Changing a minibinder against a Pseudomonas HigB toxin

The target is a HigB family toxin from a Pseudomonas type II toxin-antitoxin system.

Target sequence: MRLIGREKLTPLQGKGDRAEKWLRGWVAEIISAHWKQPADVNEQFPNSSLKGDGVFHFPVESCGVAIQLMIAFPQGVALITDLISEDKHEH

Starting binder sequence: SEEEEEEEIIEIRISILRKRFLKALEGAVDYLREEHKDEEDEEEFDEKLEEELEKLEEDFEKKKEKVKKQ

Structure prediction before any mutation:
Amino acid sequence: MRLIGREKLTPLQGKGDRAEKWLRGWVAEIISAHWKQPADVNEQFPNSSLKGDGVFHFPVESCGVAIQLMIAFPQGVALITDLISEDKHEH
Amino acid sequence: SEEEEEEEIIEIRISILRKRFLKALEGAVDYLREEHKDEEDEEEFDEKLEEELEKLEEDFEKKKEKVKKQ
């Protein structure tokens, strides 16, 4: 996948070595991925959540934050759009 | 409650805006790939794509904010 908007990940650089290591792995996995459909994302990242309209949330290990990614599957492009606080009241 | 009803309406409208944003993103990729099909400079393509997607995202965020205020 072509990954765009990596500069939005800058706030995660100060969250500790574990988060930074996880993030490097996450970026590498996406760049190497050939996702054709939403199910492919969840197979590779079982903790990812599909939010509709090509939007996925990826919880960052031990950060209380999820990465929001918008994926255009036919085009093979993934856009980082936001960092989401996981303490949102969802239930 | 009144507040819960407003939030539901806002989320529906934001969902519509997000669908349009995804469509615009797809169109921008297709357009720039056609423009760059004879180019081997992938870094230039990525820079142009990122610039265009930032514009589309900024437009989406402005519309989203307007919806939340209304």

All structures and changes in binding described here were predicted by computation, and none was measured.

The first mutant carried Asp30Ser, in the binder's first helix, where the aspartate had formed a hydrogen bond with the target's Gln75. It was a far poorer predicted binder than the starting sequence, which remained the working design. Ser30 scarcely reached Gln75, suggesting that a short hydroxyl side chain could not replace the carboxylate as a hydrogen-bond partner.

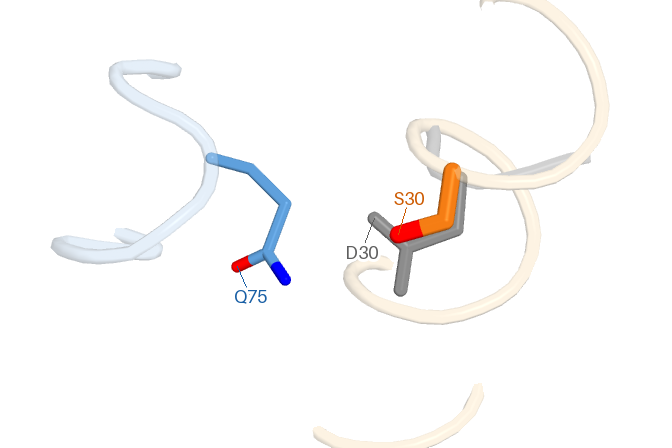
Asp30Ser beside the target's Gln75, with the old side chain in gray, the new one in orange and the target in blue. Only one of the repeated predictions is pictured each time, with dashes for its possible hydrogen bonds; the text follows the consensus of the predictions, so the two can differ.

Asp30Ser was then paired with Phe45Leu, replacing a second-helix ring that had rested against the target's Arg2. The pair was computed to be highly unfavorable, and the model could not place the binder reliably. Asp30Ser had been costly alone, so this revealed little about position 45.

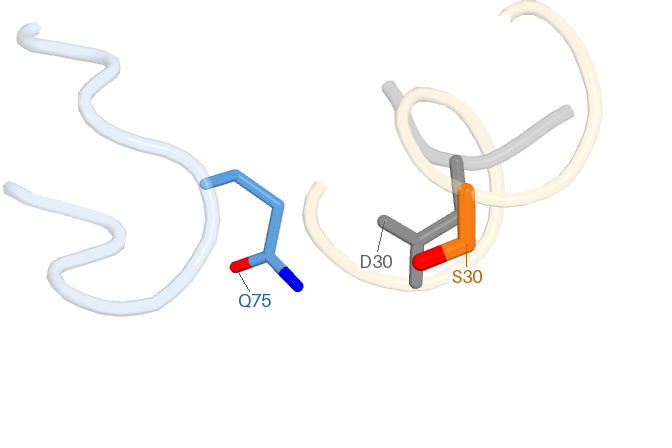
Asp30Ser with the target's Gln75.

The next mutant combined Leu22Val and Phe45Tyr. Leu22, in the first helix, had packed against the target's Asp53, Met70 and Ala72, and Phe45 against its Arg2. This mutant badly underperformed in silico and gave no trustworthy complex. Valine suits helices less well than leucine, and tyrosine adds a polar hydroxyl, but either change could have been responsible.

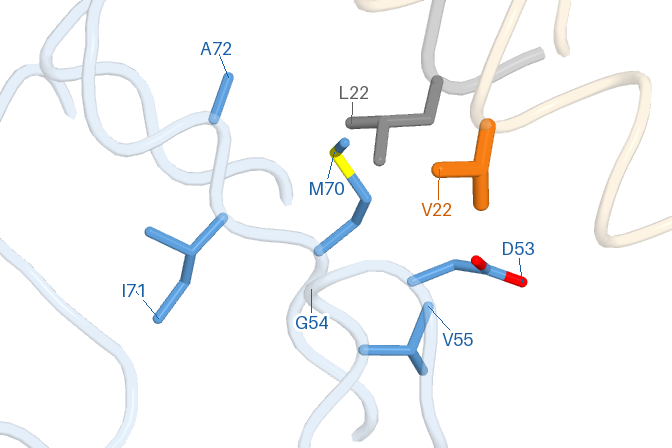
Leu22Val with the target's Asp53, Met70, Ala72 and neighboring residues.

Lys19Arg altered a first-helix residue that had lain against Asp53, in a target loop. The change was predicted to be neutral and was not kept. Arg19 formed a salt bridge with Asp53, but exchanging one positive side chain for another probably added little attraction.

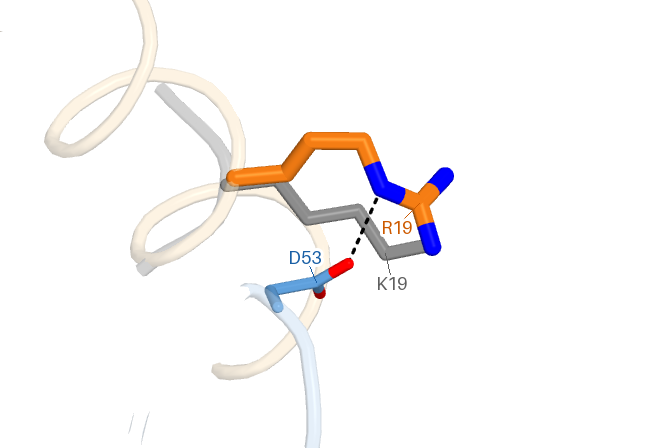
Lys19Arg with the target's Asp53.

Lys19Leu came together with Leu25Phe. Lys19 had touched the target's Asp53, while Leu25, further along the same helix, had covered the target strand residues Met70 and Leu79. By the model, this mutant was less likely to bind. Phe25 additionally reached the target's Ala72 and Val77, but Leu19 hardly met Asp53, and the binder's Leu22 lost contact with Ala72. Removing a positive charge near Asp53, or crowding Leu22, may have outweighed the wider packing.

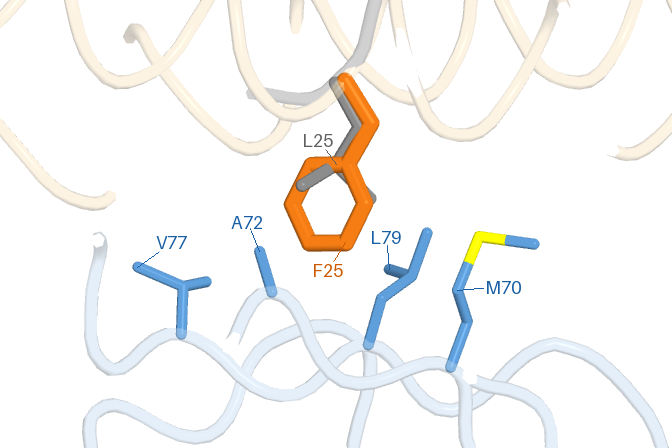
Leu25Phe with the target's Met70, Ala72, Val77 and Leu79.

Ser15Asn changed a first-helix residue that had only grazed the target's Asp53. Predicted binding was essentially unchanged, and the working design stayed as it was. Asn15 was equally marginal, and the binder's Leu25 lost its contact with the target's Met70 at no evident cost. Position 15 probably lay too near the rim to matter much.

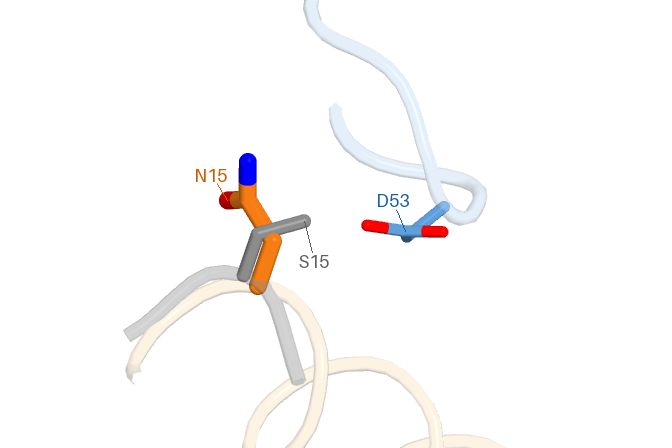
Ser15Asn with the target's Asp53.

Val29Leu and Glu57Ile were made together. Val29, in the first helix, had packed against the target's Gln75 and Val77; Glu57, in the second, had formed a salt bridge with its Lys8 and touched its Thr81. The combination was predicted to be strongly deleterious, leaving the binding mode uncertain. Extra bulk at 29 or a beta-branched residue at 57 might have disturbed the fit, but there were no dependable contacts to say which.

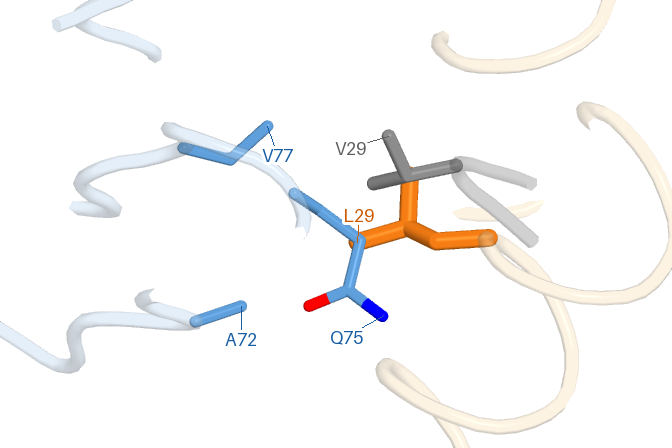
Val29Leu with the target's Ala72, Gln75 and Val77.

Another mutant joined Leu22Ala to Leu25Phe, replacing both first-helix leucines that had lain over the target's Met70. It performed about as well in silico as the working design and was not adopted. Ala22 touched only Met70, whereas Phe25 spread across the target's Met70, Ile71, Ala72, Val77 and Leu79. Elsewhere, the binder's Arg18 left Met70 and its Glu57 reached Leu79. The larger ring may have made up for the smaller neighbor, a common trade in hydrophobic packing.

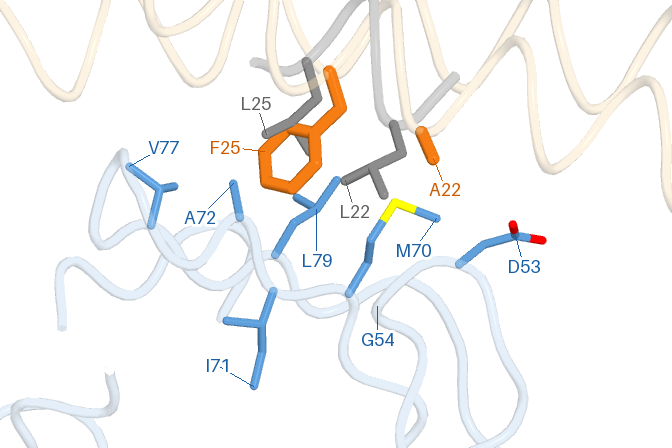
Leu22Ala and Leu25Phe with the target's Met70, Ile71, Ala72, Val77 and Leu79.

Val29Ala and Glu57Leu replaced the valine that had met the target's Gln75 and Val77 and the glutamate that had met its Lys8 and Thr81. This mutant was a better predicted binder and became the working design. Ala29 retained contact with Gln75, and Leu57 with Thr81. The binder's Glu54 took over the salt bridge to Lys8, and its Arg18 gained one with the target's Asp53. In exchange, the binder's Leu22 left the target's Ala72, and its Arg33 lost a hydrogen bond to the Gln75 backbone. Alanine and leucine both favor helices and may have let the binder settle differently, though neither change could be credited alone.

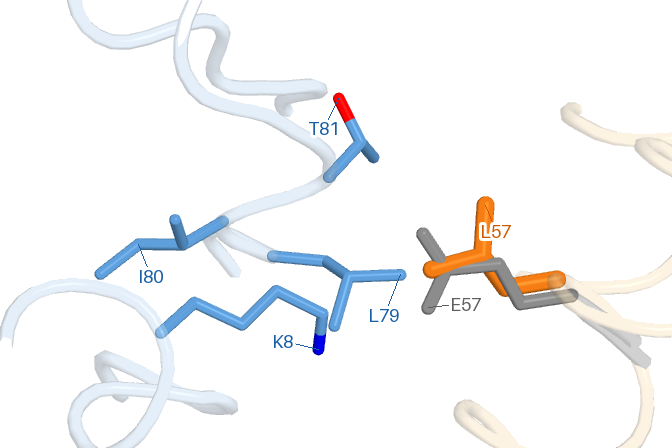
Glu57Leu with the target's Lys8, Leu79, Ile80 and Thr81.

On this new background, Phe21Val was combined with Asp30Ala. In the first helix, Phe21 had leaned on the target's Met70, and Asp30 had both packed against and hydrogen-bonded to its Gln75. The mutant was far less likely to bind, by the model, and no convincing arrangement emerged. Alanine cannot make that hydrogen bond, which fitted the result for Asp30Ser, although losing the aromatic ring may also have hurt.

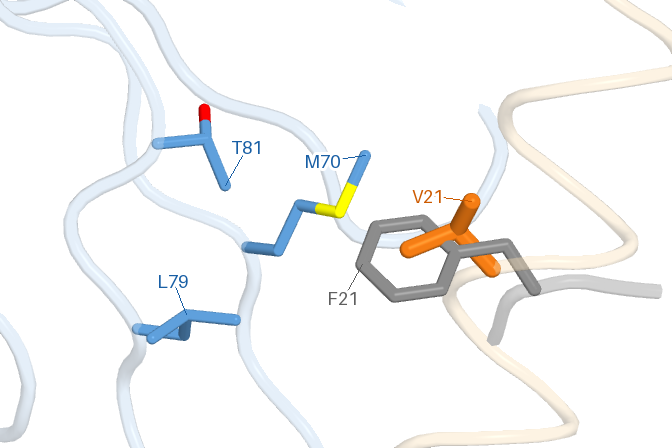
Phe21Val with the target's Met70, Leu79 and Thr81.

Glu26Phe replaced a first-helix glutamate that had packed against Gln75, in a target helix. The change was computed to be very unfavorable, and the binder's position became uncertain. A rigid, bulky ring was perhaps a poor match for this polar neighbor.

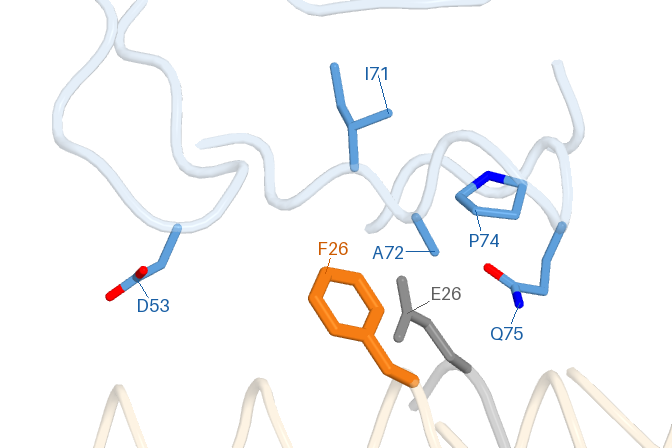
Glu26Phe with the target's Ala72, Pro74, Gln75 and nearby residues.

Leu25Arg changed the binder leucine that had sat on the target's Met70 and Leu79. It underperformed severely in silico, with no reliable docking. The likely reason was the cost of burying a charge on a hydrophobic patch that had accommodated leucine and phenylalanine.

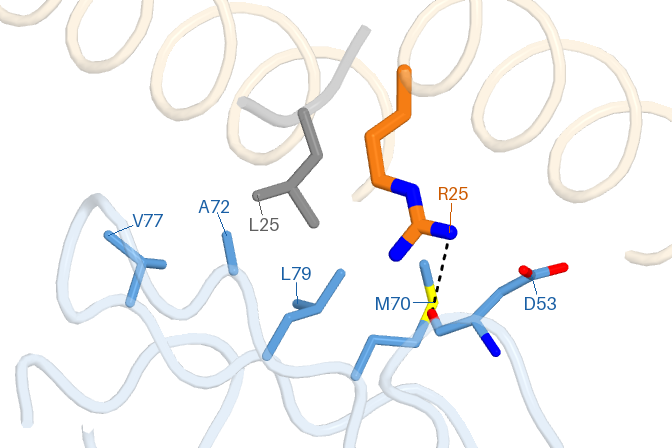
Leu25Arg with the target's Met70, Ala72, Val77, Leu79 and Asp53.

Glu26Ser shortened the side chain that had rested against the target's Gln75. The result was a much poorer predicted binder. Ser26 did form a hydrogen bond with Gln75, and the binder's Phe21 reached the target's Leu79. However, the binder's Lys19 and Glu54 lost the salt bridges they made in the working design, to the target's Asp53 and Lys8 respectively. The short side chain may have shifted the whole binder, so that one new bond came at a larger cost.

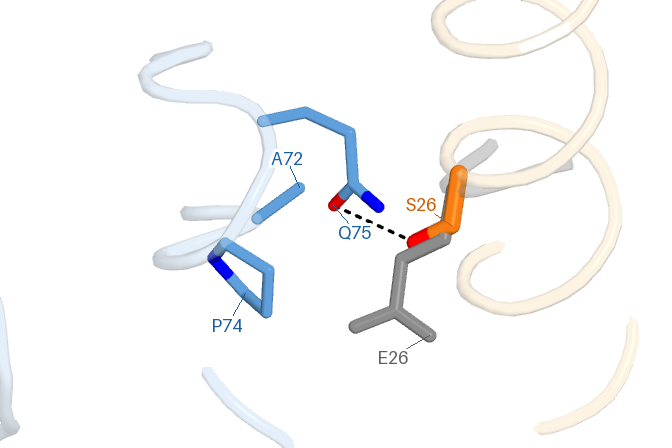
Glu26Ser with the target's Ala72, Pro74 and Gln75.

Lys19Glu was paired with Leu22Val. Lys19 had been salt-bridged to the target's Asp53, and Leu22 had packed against its Asp53 and Met70. Together they were predicted to be highly deleterious, and the model found no credible complex. Glu19 would be expected to repel Asp53, but Val22 had also appeared in an earlier unfavorable pair, so both remained suspect.

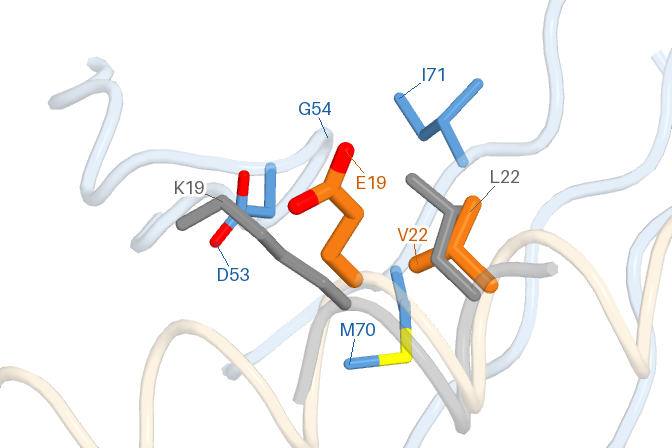
Lys19Glu and Leu22Val with the target's Asp53, Gly54, Met70 and Ile71.

In the second helix, Glu50Asn accompanied Leu53Phe. Glu50 had touched the target's Ile4 and lain near its like-charged Glu7, while the binder's Leu53 had packed against the target's Ile4 and Leu79. This pair was computed to be strongly unfavorable and could not be placed with confidence. Any relief of repulsion may have been outweighed by an oversized ring or by asparagine's weak preference for helices.

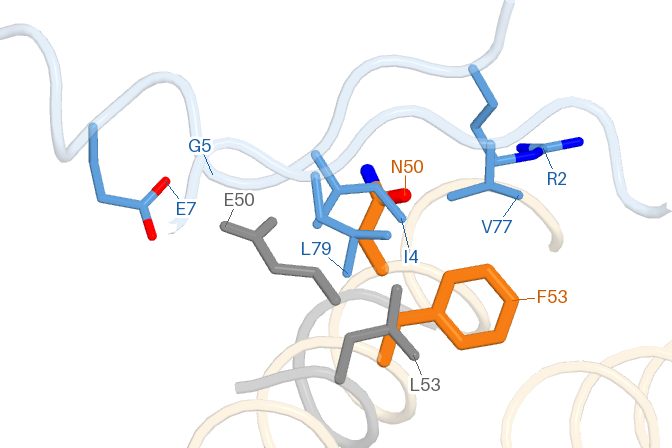
Glu50Asn and Leu53Phe with the target's Ile4, Glu7, Val77, Leu79 and nearby residues.

Arg18Asn and Glu50Asp shortened one residue in each helix. Arg18 had packed against and formed a salt bridge with the target's Asp53, and Glu50 had sat by its Ile4 and Glu7. The mutant greatly underperformed the working design in silico. Asp50 still touched Ile4, and the binder's Phe21 gained contact with the target's Leu79, but Asn18 merely brushed the target's Met70, and the binder's Lys19 also lost its bridge to Asp53. Losing both charge pairs was a plausible cause, although Asp50 could have contributed.

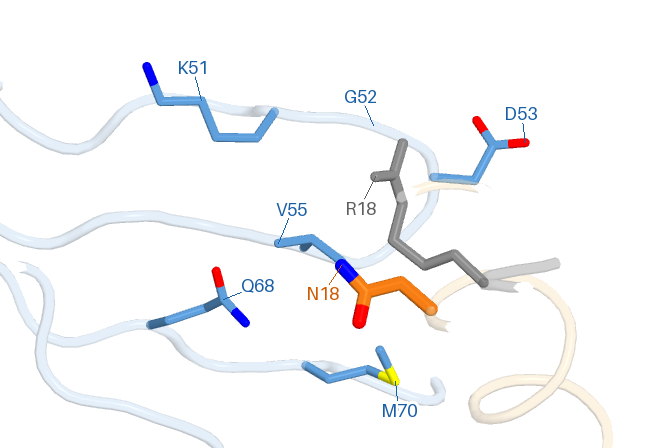
Arg18Asn with the target's Lys51, Asp53, Val55, Met70 and nearby residues.

Leu22Phe enlarged the binder residue that had lain against the target's Asp53 and Met70. It was predicted to be neutral and was not carried forward. Phe22 kept those contacts and added the target's Gly54, Ile71 and Ala72. Meanwhile, the binder's Arg18 lost its salt bridge to Asp53, and its Leu53 left the target's Ile4, so gains and losses apparently canceled.

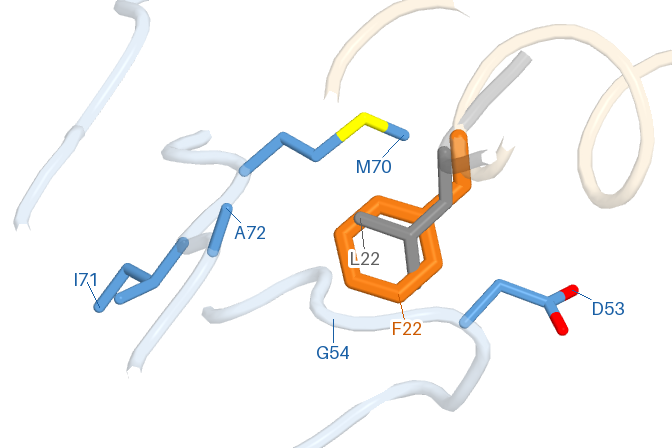
Leu22Phe with the target's Asp53, Gly54, Met70, Ile71 and Ala72.

Glu26Gln exchanged the glutamate beside the target's Gln75 for an amide of similar size. This mutant outperformed the working design in silico and replaced it. Gln26 still packed against Gln75, and the binder's Arg18 gained a hydrogen bond to the backbone of the target's Lys51. The local contacts did not explain the gain. Given the results with serine and phenylalanine, the site seemed to prefer a long, flexible polar side chain, perhaps easier to bury when uncharged.

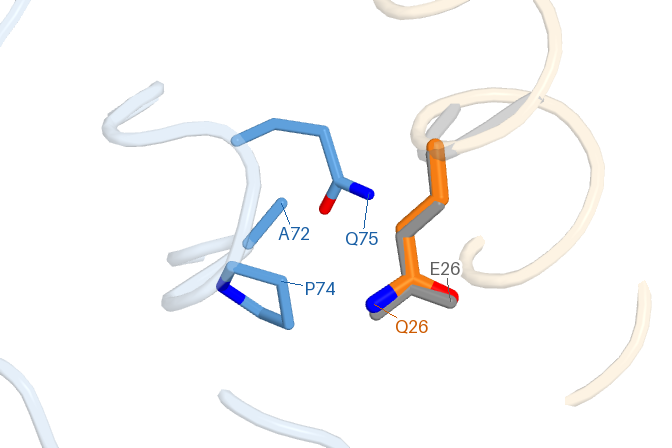
Glu26Gln with the target's Ala72, Pro74 and Gln75.

That mutant, carrying Glu26Gln, Val29Ala and Glu57Leu, was the best design overall. It was a far better predicted binder than the starting sequence, and its interface was modelled with confidence.

Final binder sequence: SEEEEEEEIIEIRISILRKRFLKALQGAADYLREEHKDEEDEEEFDEKLEEELEKLLEDFEKKKEKVKKQ

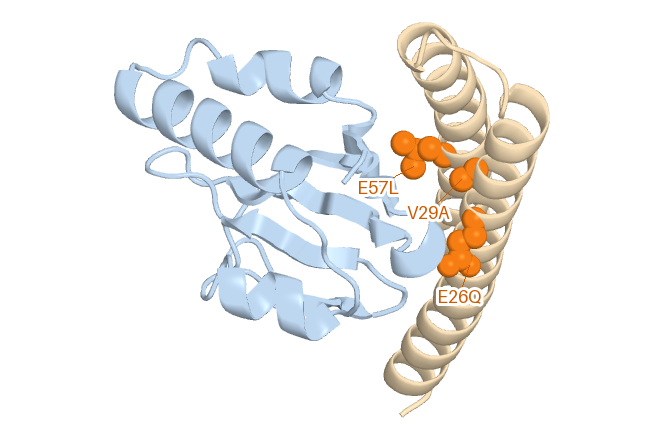
The final complex, with the target in pale blue, the binder in pale orange and the side chains that differ from the start as orange spheres.

The predictions favored a hydrophobic center on the binder, with Phe21, Leu22, Leu25, Leu49 and Leu53 covering the target's Met70, Leu79, Val77 and Ile4. Phenylalanine was tolerated at 22, or at 25 alongside Ala22, but the extra contacts brought no predicted gain. Around the target's Gln75, the model preferred glutamine at binder position 26 and a hydrogen-bonding aspartate at 30. A small alanine at 29 was favored together with leucine at 57, against the target's Thr81.

At the edges, the predictions favored complementary charges: Arg18 and a lysine or arginine at 19 facing the target's Asp53, and Glu54 facing its Lys8. The binder's Glu42 and Asp46 also paired with the target's Arg2, though neither was varied, and Phe45 packed against that arginine. The clearest changes to avoid, by the model, were arginine at 25, serine or phenylalanine at 26, and serine at 30. Valine at 22 and loss of positive charge at 18 or 19 also looked unfavorable, but were seen only in combination with other changes.